# Reading a minibinder interface on an SCP2 domain

The starting design was an 80-residue helical minibinder that rested its first and third helices against the target, an SCP2 domain-containing protein from an Acidimicrobiia bacterium.

Target sequence: MVEQARYLSDEWFGLNLRAASGWPEQPGVDCSVNYEVAGAPDGKVRYHAVIRDGRLVEMAAGKLADADVSIIYKYADARAEISAGQHPDLAYMSGQMKLEGDYARWVFGLRPLLDSAEYDAFRSTLAESTEF

Starting binder sequence: SEYRRILGHQKEKLEVLREYAKENLSPEAVRRVEDAVDEVMDYVDSVDEEDLDEEEAQAAIEALVRLFWRIVRMILRALQ

Folding the sequences together gives this model.
Amino acid sequence: MVEQARYLSDEWFGLNLRAASGWPEQPGVDCSVNYEVAGAPDGKVRYHAVIRDGRLVEMAAGKLADADVSIIYKYADARAEISAGQHPDLAYMSGQMKLEGDYARWVFGLRPLLDSAEYDAFRSTLAESTEF
Amino acid sequence: SEYRRILGHQKEKLEVLREYAKENLSPEAVRRVEDAVDEVMDYVDSVDEEDLDEEEAQAAIEALVRLFWRIVRMILRALQ
């Protein structure tokens, strides 16, 4: 039985960390990200994630002062993506995921992670275990 | 149409790849990236949204996404 966590809650950030815990170390695959999800039920939600050497080392509510990139979604789009286990590459290409800042870090620097089978499995776990 | 709007975003992203390559790769590698971008741009322009049903439009969008990320990987190899 897969543990459920409410989308965008502290429990859900913990789910992300656990689901990513098996990612292999990949030197130099680094990106810090500020996320903004507009139009969630309780208003705008801000959280952040830190990827260091190919691993998810931090994910929590709030904004980092100096993240490499900002990623902005509308709630409905972000929810649909998570629910479907859909790769964020699709959202980036369609304009649903807006990427600001050091975009090369995300687009090129994270490719070993974003193209990996471990990331595919991570997305499947979130799709199965996120409660909306 | 939503399909046309998405294609506009895809074209914008292809131009980002062209500009990144020009700033970061050798002239020979830039030429290869620009040729690949131009081929995908030609495909985008050739897609007839008026004759596509919803499934066909979605499939075309997904194919374009795969072609884009293939160019991203081409750029990464050239940076080695």
């Amino acid at each position: 039985m897969v543990e459920q966590a409410r989308y965008l809650s502290d429990e859900w950030f913990g789910l992300n960390l656990r689901a990513a815990s098996g990612w292999p170390e990949q030197p130099g695959v680094d990106c810090s990200v500020n996320y903004e999800v507009a139009g969630a039920p309780d208003g705008k939600v801000r959280y952040h994630a830190v990827i260091r050497d190919g691993r998810l080392v931090e994910m929590a509510a709030g904004k980092l002062a100096d993240a490499d990139v900002s990623i902005i979604y509308k709630y409905a789009d972000a929810r649909a993506e998570i629910s479907a286990g859909q790769h964020p590459d699709l959202a980036y290409m369609s304009g649903q995921m807006k990427l600001e800042g050091d975009y090369a870090r995300w687009v090129f620097g994270l490719r070993p992670l974003l193209d990996s089978a471990e990331y595919d499995a991570f997305r499947s776990t979130l799709a199965e275990s996120t409660e909306f | 149409s939503e399909y046309r709007r998405i294609l506009g975003h895809q074209k914008e992203k292809l131009e980002v790849l062209r500009e990144y390559a020009k700033e970061n790769l050798s002239p020979e590698a830039v030429r290869r990236v620009e040729d690949a971008v131009d081929e995908v741009m030609d495909y985008v322009d050739s897609v007839d949204e008026e004759d596509l049903d919803e499934e066909e439009a979605q499939a075309a969008i997904e194919a374009l996404v795969r072609l884009f990320w293939r160019i991203v990987r081409m750029i990464l190899r050239a940076l080695q």

Binder helix 1 ran from the target's Ser94 and Gly95, past Tyr92 and Met93, to Tyr103 and Phe108. Helix 3 lay alongside, reaching from the target's Asp89 and Leu90 across Val107, Phe108 and Arg111 to a salt bridge with Asp115.

All structures and binding effects described here were computed, not measured. Each design was made from, and compared with, the best one so far, called the parent.

## The two contact helices

With H9F and Y20K, predicted affinity was far below the parent's. Binder Phe9 met the target's Ser94 and Gly95 as histidine had. Lys20 retained the tyrosine's contact with target Phe108 but lost Ala104, and binder Trp69 lost target Trp106. A charge beside the Phe108 ring may have been costly, although the substitutions were not tested separately.

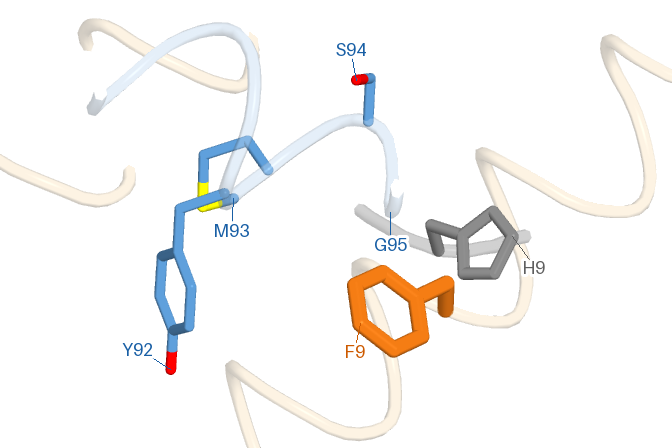
H9F beside target Tyr92, Met93, Ser94 and Gly95, with the old side chain gray, the new one orange and the target's residues blue. Here and below, any dashes link polar atoms that lie close in one sampled model; a bond that most other predictions lack is treated as absent in the text.

V16L with V72Y was predicted to disfavor complex formation strongly. Binder Val16 had touched target Tyr103, and Val72 had sat against target Val107, Phe108 and Arg111. With both enlarged, no reliable binding arrangement emerged, so crowding was only a plausible explanation.

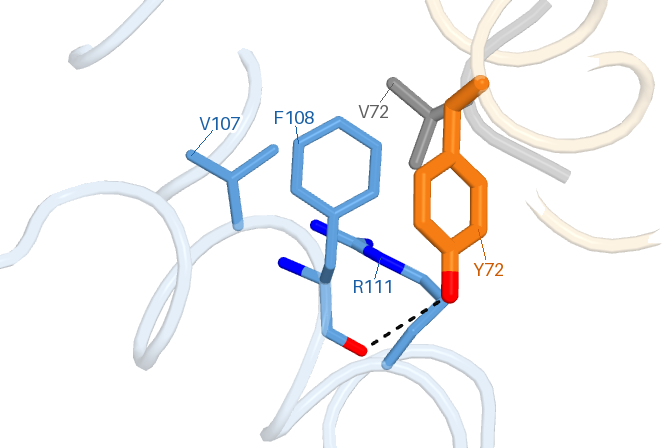
V72Y with target Val107, Phe108 and Arg111.

Following L17Y, V65I, V72Y and I75W, the binder was expected to bind much less tightly. Again it could not be placed with certainty. Binder Val65 had contacted target Leu90 and Met93, while Leu17, Val72 and Ile75 had surrounded target Phe108. Large rings around that residue may have prevented a close fit.

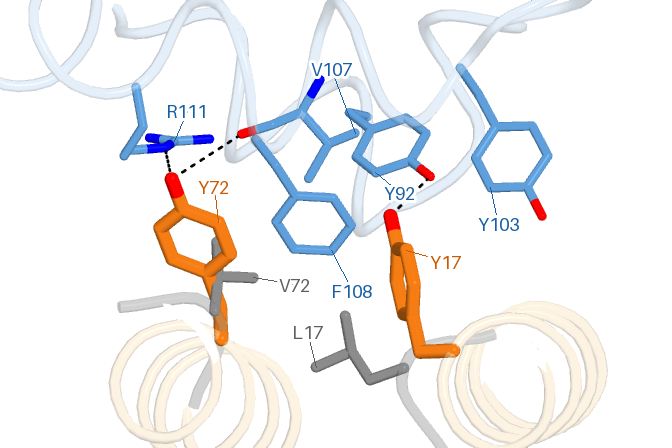
V72Y and L17Y with target Tyr92, Tyr103, Val107, Phe108 and Arg111.

## Helix 3 between the target's Arg111 and Asp89

Provided L76V was present, the modelled hold on the target tightened. Binder Val76 touched target Phe108 and Arg111 just as leucine had. Elsewhere, binder Trp69 lost target Trp106, and binder Arg73 approached the like-charged target Arg111. These changes did not explain the gain, though the shorter side chain may have fitted more easily. This design became the parent.

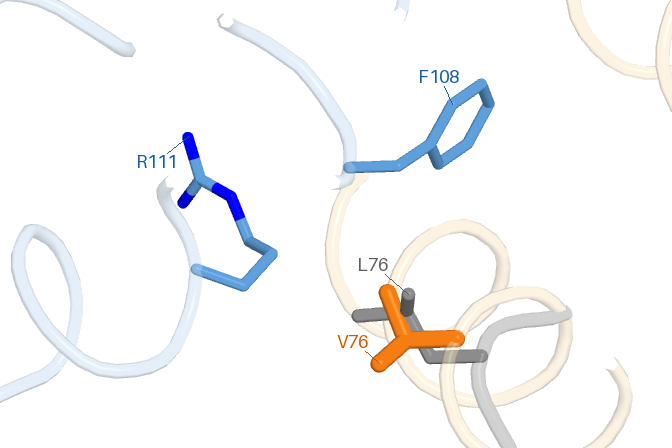
L76V with target Phe108 and Arg111.

Set against that parent, M41S with W69Q came out better in predicted binding. Binder position 41, on helix 2, had no lasting target contact either way. Trp69 had spread across the target's Asp89, Tyr92, Met93, Val107 and Arg111, whereas Gln69 touched only Asp89 and hydrogen-bonded to it. An amide is a natural partner for a carboxylate.

Binder Gln10 also gained a backbone-to-backbone hydrogen bond with target Met93, binder Val65 reached target Asp89, and binder Arg73 now packed against target Arg111 without the close approach of charges. Removing the tryptophan may have let the helices settle, but its effect was not separated from M41S. Both substitutions were carried forward.

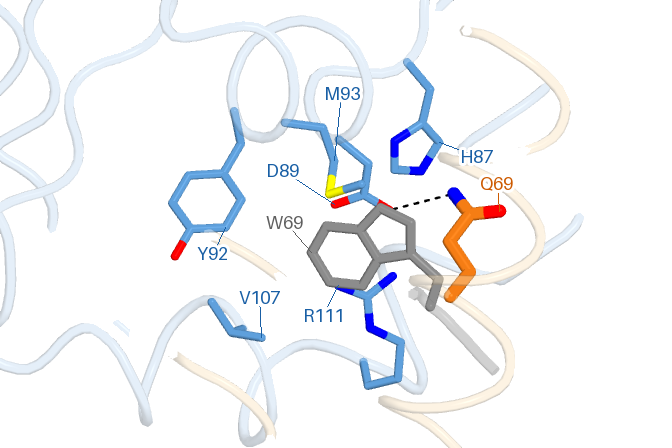
W69Q with target His87, Asp89, Tyr92, Met93, Val107 and Arg111.

## Helix 1 along the target's aromatic residues

The V16D design's computed affinity seemed about the same as the parent's. Binder Asp16 lay against target Tyr103 as valine had. Burying a carboxylate is usually costly, so this position was probably partly exposed to water. Val16 was retained.

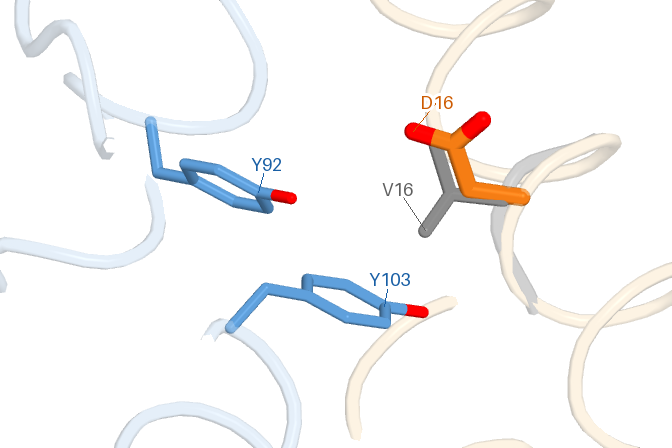
V16D with target Tyr92 and Tyr103.

L17M likely left complex formation about unchanged. Binder Met17 preserved leucine's contact with target Phe108 and also reached Val107. Either nonpolar side chain appeared to suit this greasy patch, and the added contact brought no clear predicted benefit. Leu17 stayed.

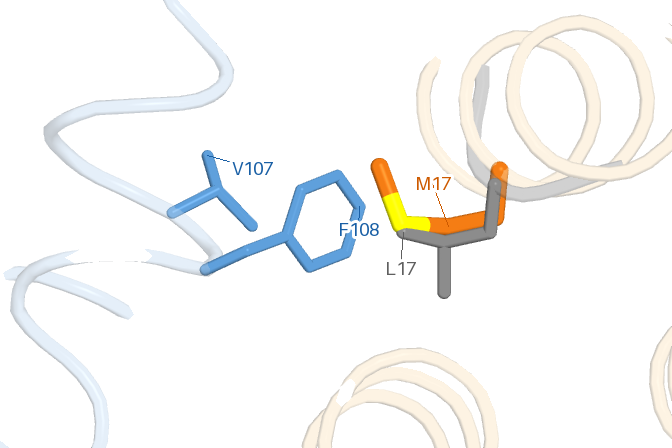
L17M with target Val107 and Phe108.

After K13T and Y20L, predicted binding was much looser. In the parent, binder Lys13 hydrogen-bonded to the backbone of target Tyr92. The shorter Thr13 still touched target Tyr92 and Met93 but lacked that bond. Binder Tyr20 by now covered target Tyr103, Ala104 and Phe108, and Leu20 gave up Ala104. Either loss could have contributed.

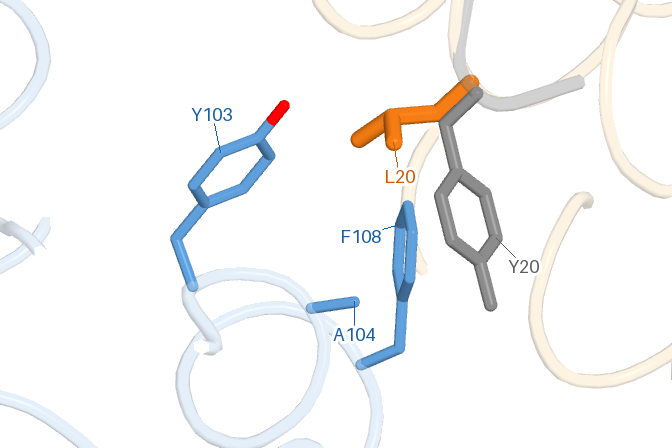
Y20L with target Tyr103, Ala104 and Phe108.

With K13Y alone, the hold was predicted to loosen. Binder Tyr13 rested against target Tyr92 and Met93, but the hydrogen bond to the Tyr92 backbone disappeared. This single substitution suggested that packing could not replace lysine's flexible reach and terminal hydrogen-bond donor.

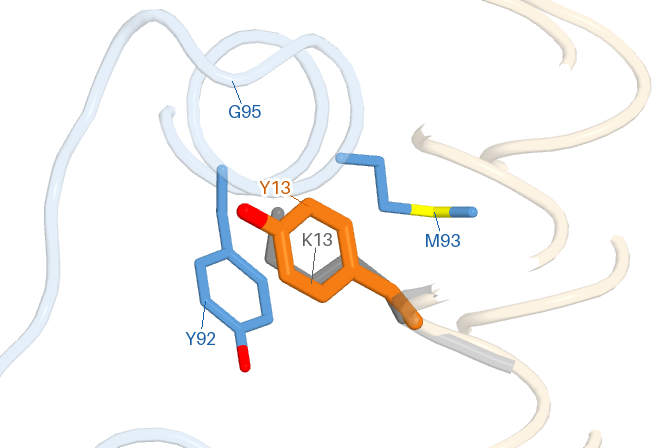
K13Y with target Tyr92, Met93 and Gly95.

The combination K13M, Y20N, I61W and I75W fared far worse than the parent in modelled binding. Binder Met13 kept its packing but could not donate the hydrogen bond, and Asn20 touched only target Tyr103. Trp61 lost isoleucine's faint contact with target Leu90 and Ser94, while Trp75 remained on target Phe108.

The binder also lost the Gln10 backbone bond and Arg73's packing on target Arg111. Its His9 gained contact with target Met93 and a hydrogen bond to the target's Tyr92 backbone, evidently too little to compensate.

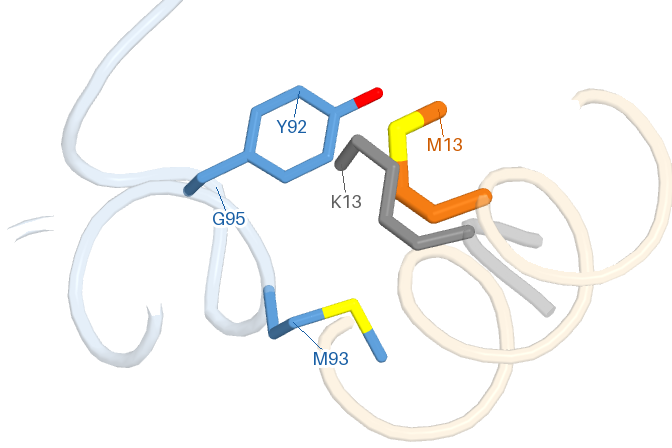
K13M with target Tyr92, Met93 and Gly95.

## The center of the interface and its edges

With Q10M, D48A, A57K and E62H, affinity appeared higher than the parent's in the prediction. Binder Met10 preserved both the packing and the backbone hydrogen bond with target Met93, as a main-chain bond can survive a side-chain swap. Binder positions 48 and 57 stayed out of steady contact, and His62 just grazed target Leu90.

Methionine may have been a better nonpolar neighbor for target Met93, or the binder's more positive charge may have helped. The contacts did not settle the matter. All four substitutions passed into the new parent.

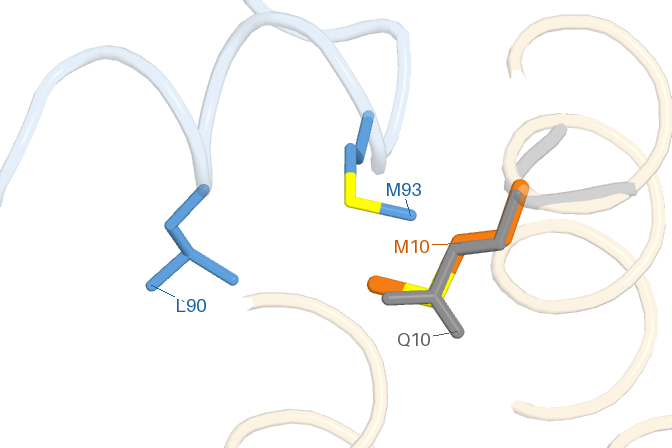
Q10M with target Leu90 and Met93.

Y20V was predicted to leave complex formation essentially unaffected. Binder Val20 held target Tyr103 and Phe108 while releasing Ala104, so neither the ring nor that contact seemed essential. Leu20 had made the same contacts, which cast suspicion on K13T in that earlier pair. Tyr20 was kept.

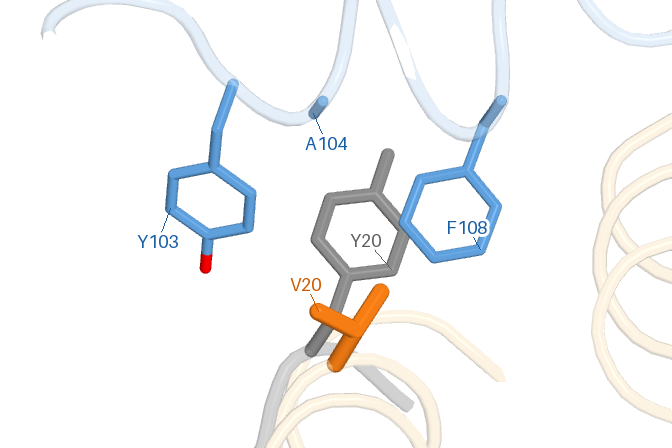
Y20V with target Tyr103, Ala104 and Phe108.

Following K13R, L17G, R73K and V76I, the binder was expected to bind less tightly. Binder Arg13 retained the hydrogen bond to target Tyr92, and Ile76 matched valine's contacts. However, Gly17 left target Phe108, Lys73 only brushed target Asp115 in place of the salt bridge, and binder Val72 lost target Val107. Glycine also tends to destabilize helices, so several causes were possible.

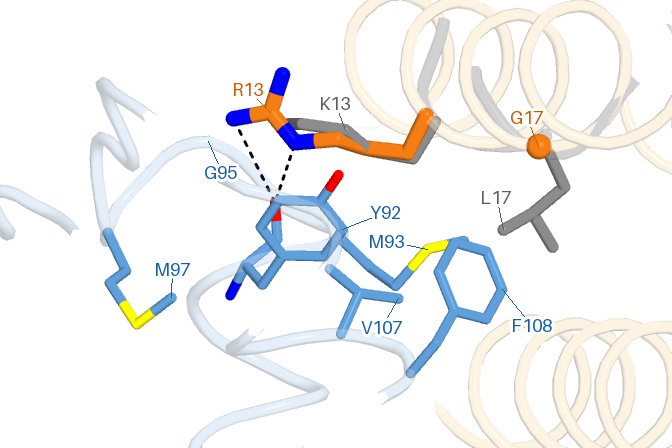
K13R and L17G with target Tyr92, Met93, Gly95, Met97, Val107 and Phe108.

When M10W, V65R, V72Y and I75W were present, the predicted hold loosened greatly. No dependable complex was obtained. Bulkier residues had replaced binder Met10 and Val65 beside target Met93, and Val72 and Ile75 beside target Phe108. Every design that could not be placed shared V72Y, making it the leading suspect, though it was never tested alone.

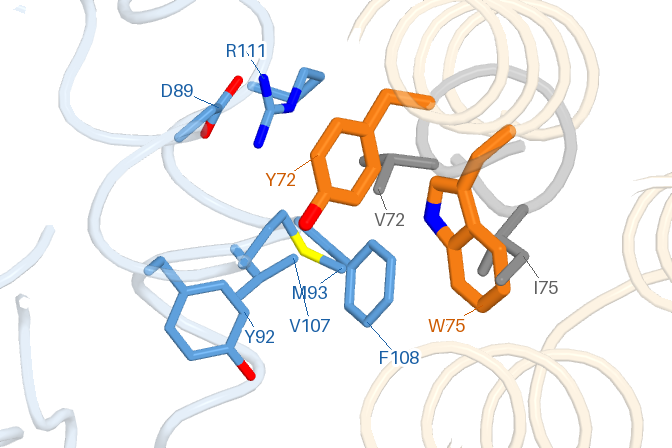
V72Y and I75W with target Asp89, Tyr92, Met93, Val107, Phe108 and Arg111.

Relative to the parent, I6L with L17K was worse in computed binding. Binder Leu6 touched target Ser94 as isoleucine had. Lys17 kept target Phe108, added Val107 and Tyr92, and hydrogen-bonded to Tyr92. Stripping water from a charge in this nonpolar patch may have cost more than those contacts returned, although I6L could also have contributed.

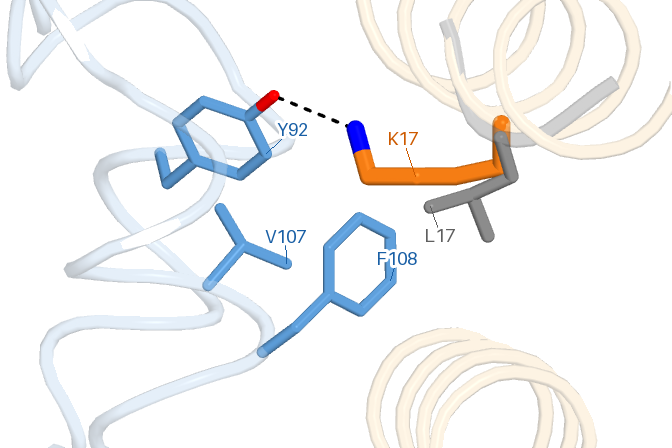
L17K with target Tyr92, Val107 and Phe108.

For K13F, I61V, R73N and I75L together, modelled affinity seemed lower than the parent's. Binder Val61 still skimmed target Leu90, and Leu75 still met target Phe108. Phe13 kept its packing but lost the bond to the target's Tyr92 backbone. Asn73 touched target Arg111 and replaced the salt bridge to target Asp115 with a hydrogen bond. These polar changes offered the likeliest explanation.

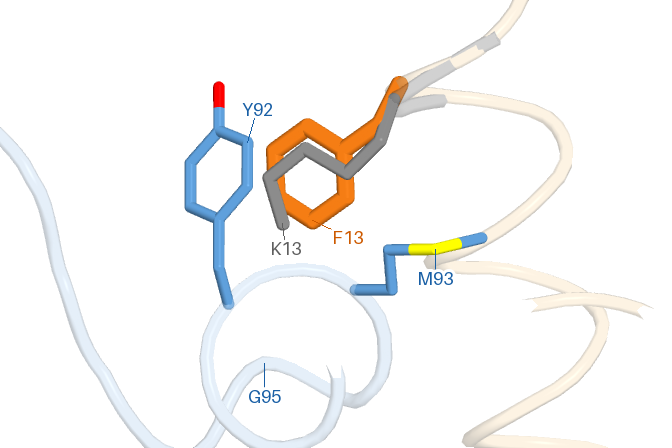
K13F with target Tyr92, Met93 and Gly95.

## What the target wanted from a binder

The best design overall carried Q10M, M41S, D48A, A57K, E62H, W69Q and L76V. It was predicted to bind far better than the starting design, with a confidently modelled interface.

Final binder sequence: SEYRRILGHMKEKLEVLREYAKENLSPEAVRRVEDAVDEVSDYVDSVAEEDLDEEEKQAAIHALVRLFQRIVRMIVRALQ

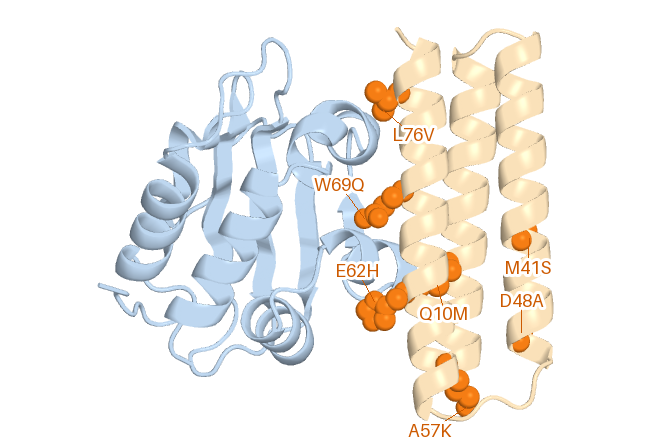
The whole final complex, with the target pale blue, the binder pale orange and the side chains that differ from the start shown as orange spheres.

The predictions favored modest nonpolar side chains around target Phe108: leucine or methionine at binder position 17, valine at 72 and 76, and isoleucine at 75. Tyrosine or valine served at binder position 20, and position 16 tolerated even aspartate. Binder Met10, Val65 and Phe68 covered target Met93, though Phe68 was never varied.

The favored polar contacts were binder Lys13 with the target's Tyr92 backbone, binder Gln69 with target Asp89, and binder Arg73 with target Asp115. Only position 13 was probed by a single substitution.

The predictions argued against losing that hydrogen bond at binder position 13. More tentatively, since the evidence came from combinations, they argued against tyrosine at 72, glycine at 17, lysine at 17 or 20, and giving up the salt bridge at 73. A close fit with well-placed polar partners appeared to matter more than added bulk.